Researcher: The target is an ethanolamine utilization protein from Lachnospiraceae: MKINAYNDKDLIYISLGNLDCSIENTLKILEKFKSNVVVMQIGDVKKEGELFEIIKRVSRKYWLVLLEDKLLADVIFKIDRHDLEEVLREFFKIENRSFSIQIVPDQSIWKPSTLDINTRQLMKSGMITAEIVVVVDESQVDILCCKNSYDKKQLVTYIKEQLG

The starting nanobody, numbered sequentially along its chain, is: QVQLQESGGGLVQAGGSLRLSCAASGSTFSINLMGWYRQAPGKEREQVAGILFEVRKYYADSVKGRFTISRDNDTVYLQMNSLKPEDTAVYYCAAGTRLIIRRERAYHYWGQGTQVTVSS

Modeller: All structures and binding effects here are computed, not measured.

Researcher: What happens with F to Y at position 53 in the binder's CDR2 and L to R at position 99 in CDR3?

Modeller: Computed binding goes down. Originally, F53 rests against target Y13, R120 and L144, and L99 against target T119 and V135. The variant cannot be placed reliably. A charge may suit that largely nonpolar patch poorly, but neither mutation is tested alone.

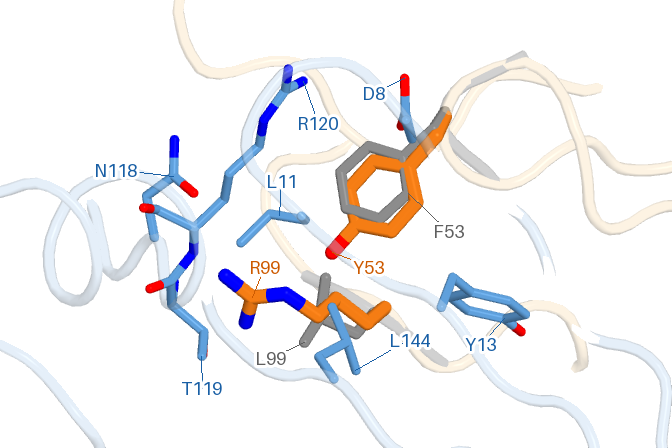
F to Y at position 53 and L to R at position 99, overlaid on the parent's pose near target Y13 and T119, with old side chains gray, new ones orange and target residues blue. Dashes in these pictures mark polar contacts in a single prediction; a bond that most other predictions lack is treated as absent in the text.

Researcher: And F to S at position 29 in CDR1, with R to S at position 102 in CDR3?

Modeller: The pair is predicted to be tolerated, without a gain, so the parent stays. There, F29 contacts target Q121, and the backbone of R102 hydrogen-bonds to target D137. Where the serines sit is uncertain.

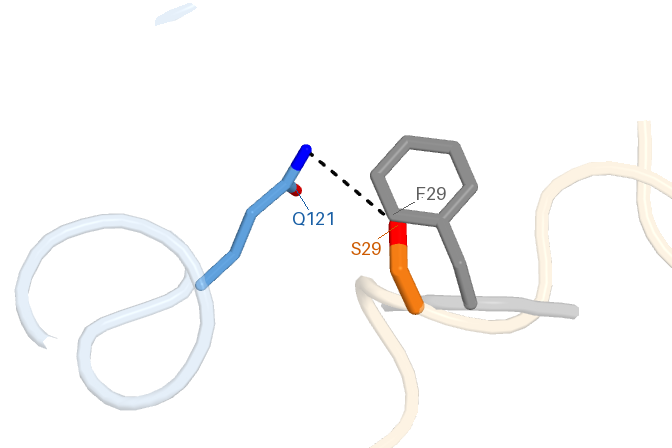
F to S at position 29, beside target Q121.

Researcher: What about L to V at position 52 in CDR2?

Modeller: This is predicted to be advantageous and becomes the parent. Leucine only grazes target Y13, whereas valine settles against it. The binder shifts, and its R56 leaves that ring. The shorter side chain probably fits more snugly.

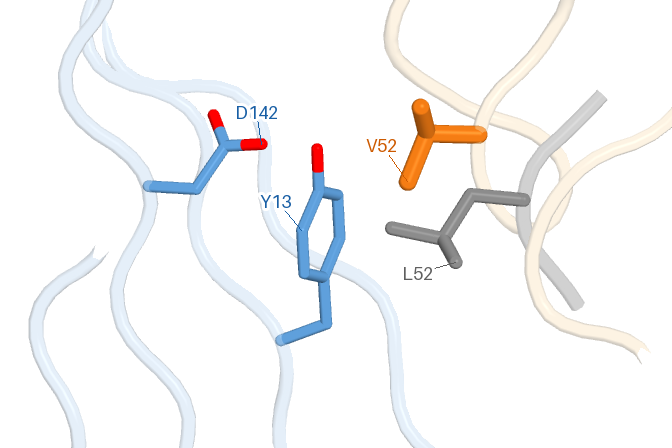
L to V at position 52, with target Y13 and D142.

Researcher: Within CDR3, how do T to S at position 97, L to F at position 99 and R to I at position 103 fare?

Modeller: The predicted effect is negative. Position 97 loses its packing against target N118, and F99 keeps target V135 but not L144. Isoleucine cannot reproduce arginine's salt bridge to target D44 or its hydrogen bond to the N96 backbone. The pose also moves, so several losses may contribute.

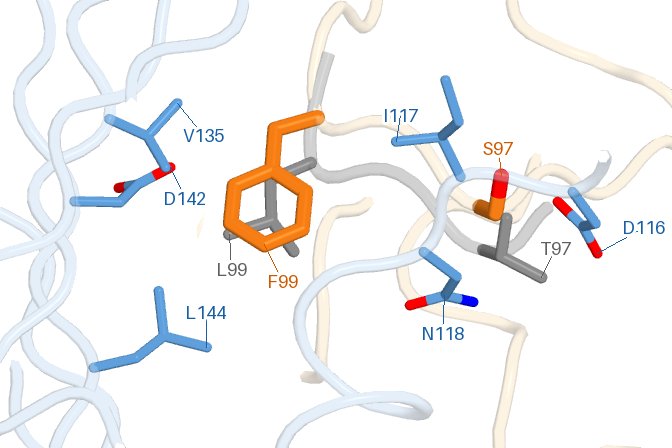
L to F at position 99 and T to S at position 97, near target N118, V135 and L144.

Researcher: What of S to D at position 30, Y to R at position 58 and R to S at position 102?

Modeller: Computed binding goes up, and all three carry forward. In a shifted pose, position 30 trades a backbone hydrogen bond to target N118 for a salt bridge with R120. Binder R58, where tyrosine had no stable contact, takes over the bridge to target E138 from position 102, whose serine hydrogen-bonds to target S98 and D137. Better charge pairing plausibly helps.

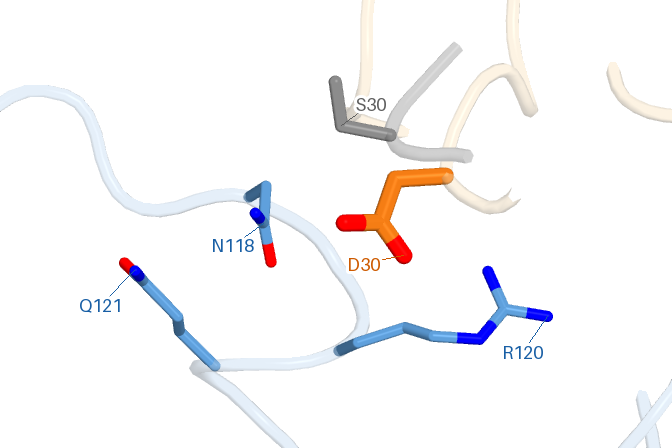
S to D at position 30, with target N118, R120 and Q121.

Researcher: And F to L at position 53, R to Y at position 56 and L to Y at position 99?

Modeller: This variant is predicted to bind far worse, with no dependable placement. It removes the ring lying against target Y6, D8 and Y13 and the charge paired with target D137 and D142, while enlarging the side chain beside target V135. Their separate effects are unresolved.

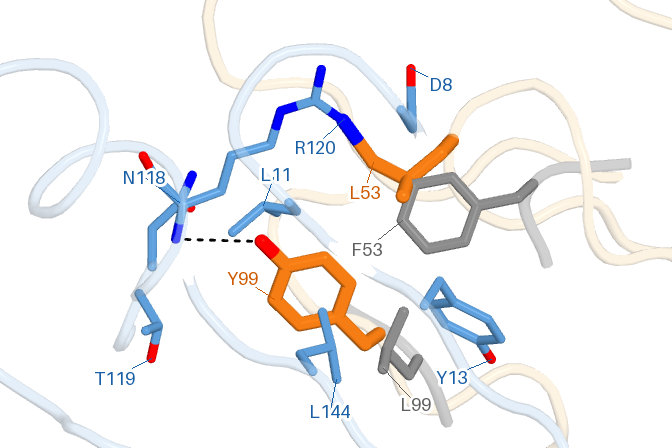
L to Y at position 99 and F to L at position 53, near target D8, Y13 and L144.

Researcher: How about F to L at position 29 with T to P at position 97?

Modeller: That is computed to be unfavorable. F29 leans on target K9 and R120, while leucine just brushes R120, and binder D30 loses its salt bridge. P97 still meets target N118, but the hydrogen bonds to target T119 disappear, consistent with proline lacking a backbone NH.

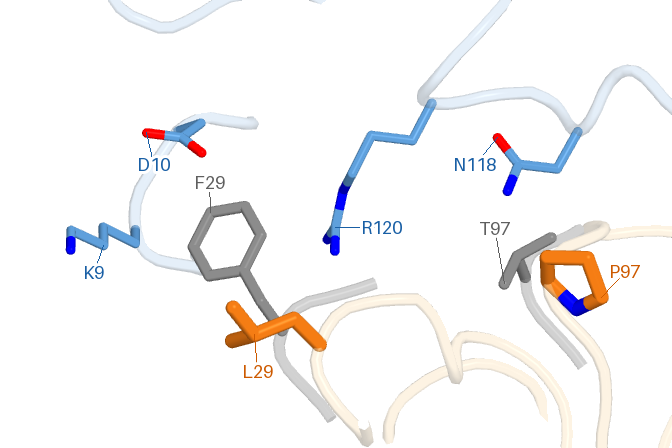
T to P at position 97 and F to L at position 29, near target K9, N118 and R120.

Researcher: What does H to Q at position 108 in CDR3 do?

Modeller: Computed binding is essentially unchanged, and the parent stays. Glutamine loses histidine's packing against target D116 but preserves the hydrogen bond, suggesting the ring is dispensable.

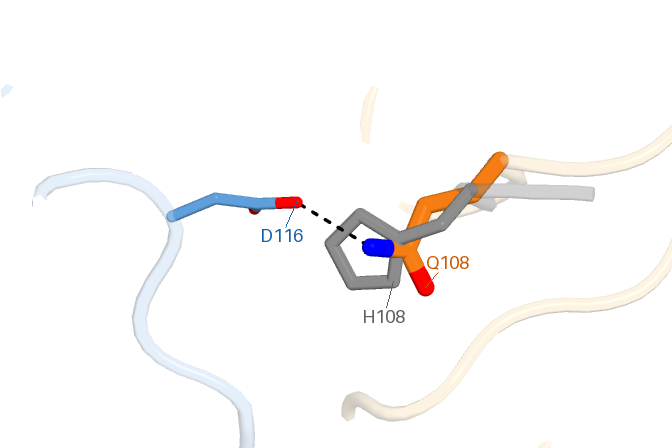
H to Q at position 108, beside target D116.

Researcher: And R to N at position 56, R to K at position 58 and I to Y at position 100?

Modeller: They are predicted to be severely damaging. K58 still pairs with target E138, and Y100 adds target F99 and V135 to isoleucine's contacts. However, N56 hydrogen-bonds to target Y13 instead of bridging to D137 and D142, and CDR3 loses contacts with target T119. Leaving those acids without arginine's charge is a likely, though unisolated, cause.

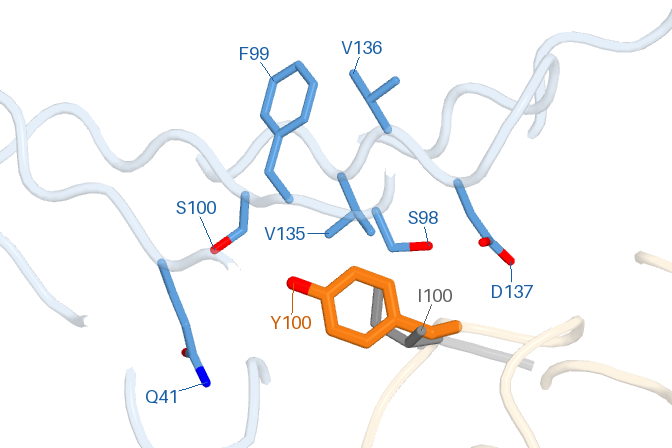
I to Y at position 100, with target S98, F99, V135 and D137.

Researcher: What about N to K at position 32 in CDR1, together with H to Q at position 108?

Modeller: The predicted effect is positive, making this the parent. The contacts do not explain it: position 32 gives up hydrogen bonds to target T119 and R120 for glancing contacts, Q108 leaves target D116, and binder D30 loses its salt bridge. Since glutamine alone is neutral, the lysine or the combination seems responsible.

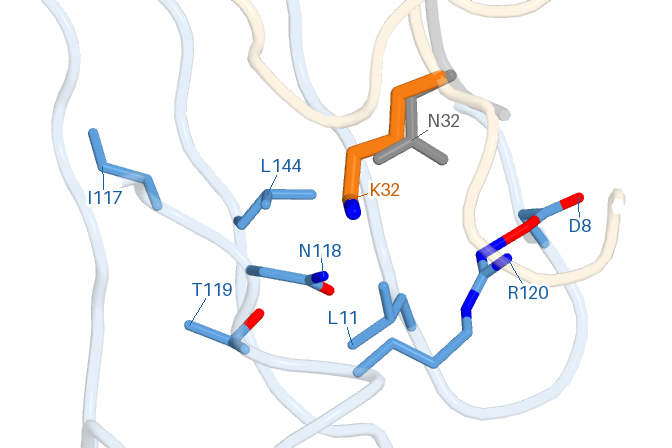
N to K at position 32, near target L11, N118, T119 and R120.

Researcher: How do K to N at position 32, L to P at position 33 and L to Y at position 99 fare?

Modeller: The variant is predicted to bind better and replaces the parent. Neither N32 nor P33 steadily touches the target. Y99 keeps leucine's contacts with target Y13, V135 and L144 and adds T119, perhaps filling that patch more fully. Binder D30 regains target R120, although some packing elsewhere is lost. No single mutation can take the credit.

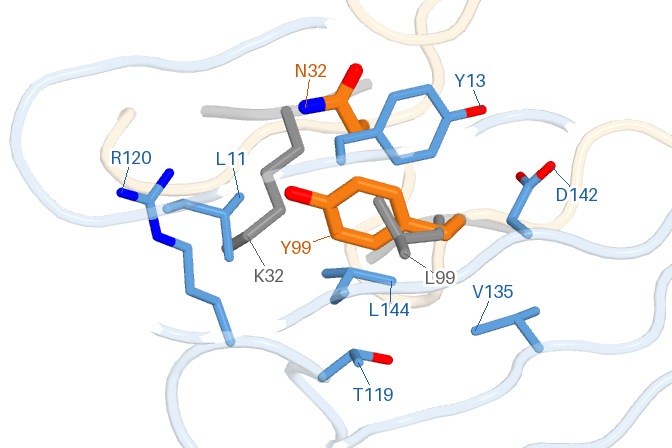
L to Y at position 99 and K to N at position 32, with target Y13, T119, V135 and L144.

Researcher: And F to I at position 29, V to F at position 55 and S to V at position 102?

Modeller: Computed binding goes down sharply, and the new geometry is unclear. In the parent, F29 meets target R120, V55 meets target N4 and Y13, and S102 hydrogen-bonds to target D137. Crowding at 55 or losing the serine hydroxyl could matter.

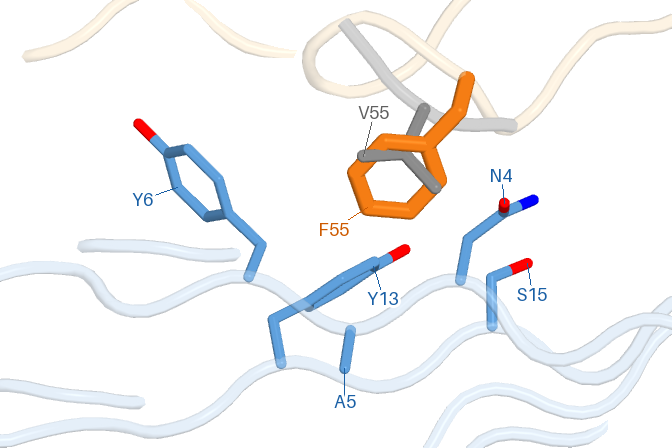
V to F at position 55, near target N4, Y6 and Y13.

Researcher: What follows from I to R at position 101, R to Y at position 103 and Q to Y at position 108?

Modeller: The set is computed to be strongly unfavorable, with no trustworthy pose. The parent's I101 bonds to target D137 through its backbone, R103 pairs with target D44, and Q108 skims target D116 and I117. The replacements might reshape CDR3.

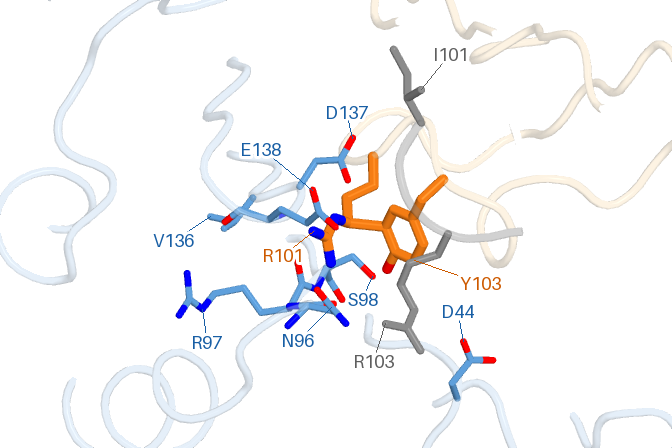
I to R at position 101 and R to Y at position 103, overlaid on the parent's pose near target D44 and D137.

Researcher: What about F to G at position 29, F to A at position 53 and Y to K at position 99?

Modeller: The predicted effect is strongly negative. The variant's placement is uncertain, but it lacks the rings that cover target R120, Y6, L11, Y13 and the V135 patch. Losing so much nonpolar surface is probably costly.

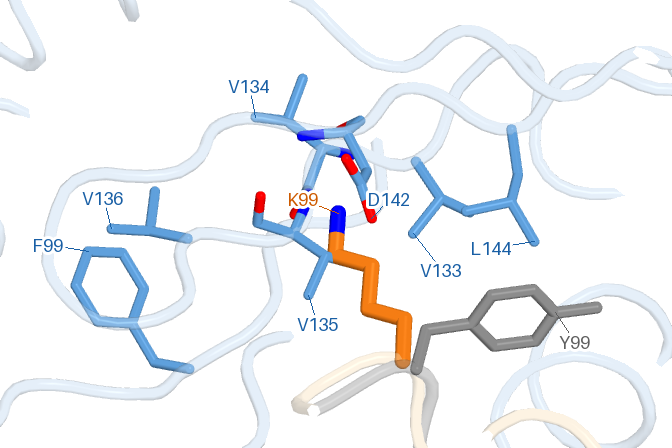
Y to K at position 99, overlaid on the parent's pose near target V135 and L144.

Researcher: And D to L at position 30?

Modeller: It is predicted to be tolerated but is not carried forward. Leucine lies against target Q121 instead of pairing with R120, while CDR2 gains contacts with target Y6 and D8. The salt bridge appears replaceable.

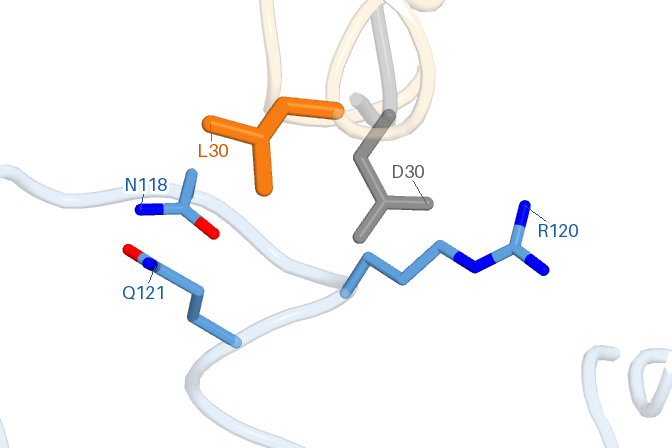
D to L at position 30, with target R120 and Q121.

Researcher: How does Y to W at position 99 compare?

Modeller: Computed binding holds level, so tyrosine stays. Tryptophan retains target Y13, T119 and L144 and exchanges V135 for L11. The patch seems to accept either large aromatic.

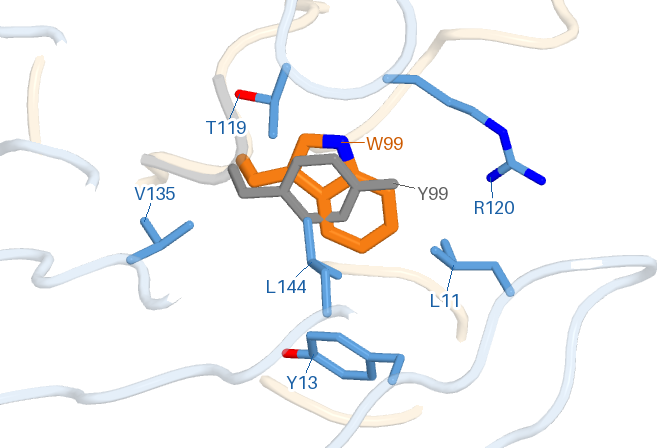
Y to W at position 99, among target L11, Y13, T119 and L144.

Researcher: What of D to Q at position 30, R to S at position 103 and R to K at position 105?

Modeller: The predicted effect is neutral, leaving the parent in place. Q30 loses the bridge to target R120, S103 replaces the bridge to target D44 with a hydrogen bond, and K105 keeps target D44 while swapping L67 for L72. A polar partner for that acid may suffice.

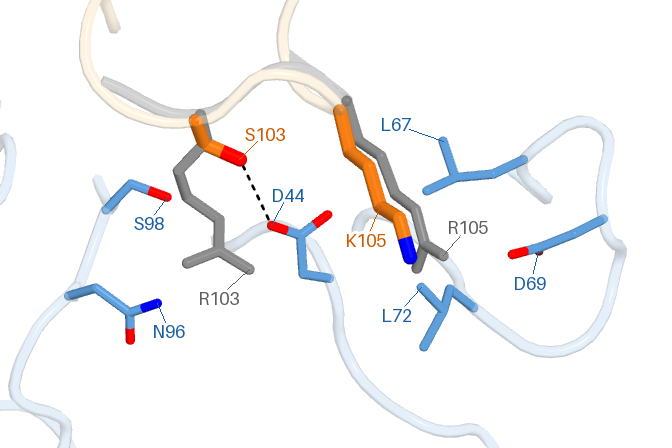
R to K at position 105 and R to S at position 103, near target D44, L67 and L72.

Researcher: And V to N at position 52, Y to K at position 99 and R to M at position 105?

Modeller: This variant is predicted to bind much worse and cannot be positioned with confidence. Polar or charged groups replace side chains resting on target Y13, and the positive charge beside target D44 and L67 disappears. Either could be a chemical mismatch.

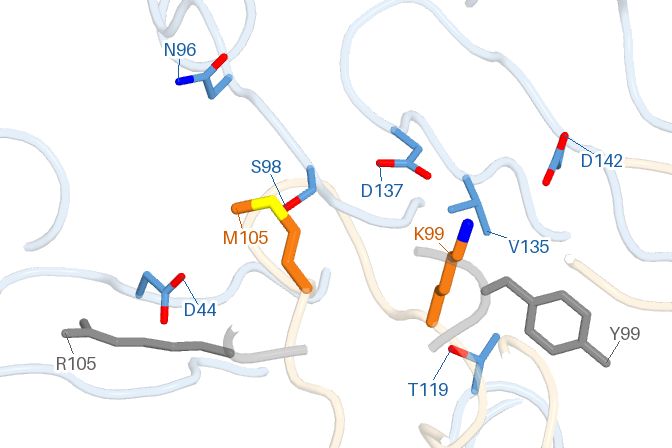
Y to K at position 99 and R to M at position 105, overlaid on the parent's pose near target D44 and V135.

Researcher: Which design is best overall?

Modeller: The one carrying D30, P33, V52, R58, Y99, S102 and Q108, with N32 restored. It has a confidently modelled interface and is predicted to bind far better than the start: QVQLQESGGGLVQAGGSLRLSCAASGSTFDINPMGWYRQAPGKEREQVAGIVFEVRKRYADSVKGRFTISRDNDTVYLQMNSLKPEDTAVYYCAAGTRYIISRERAYQYWGQGTQVTVSS

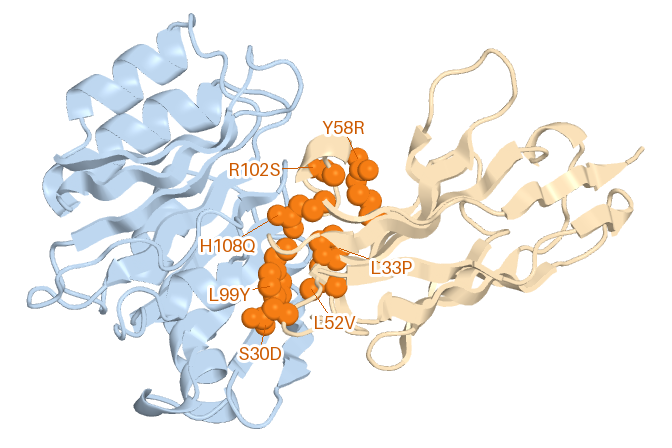
The final complex, with the target pale blue, the binder pale orange and side chains that differ from the start as orange spheres.

Researcher: What does this target want from a binder?

Modeller: The predictions favor nonpolar cover around target Y13, V135 and L144: a compact valine at binder position 52, phenylalanine at 53, and tyrosine or tryptophan at 99. Alongside, they favor positive charge, with binder R56 facing target D137 and D142, and binder R58 facing target E138. In CDR3, they favor hydrogen bonds from T97 to target T119 and from S102 to target D137, plus arginine or serine at 103 for target D44. Binder positions 30 and 108 look more permissive.

The warnings come from combined mutations, so they remain inferences. The predictions disfavor positive charge at 99, proline at 97, isoleucine or tyrosine at 103, and removing the ring at 53 or the arginine at 56.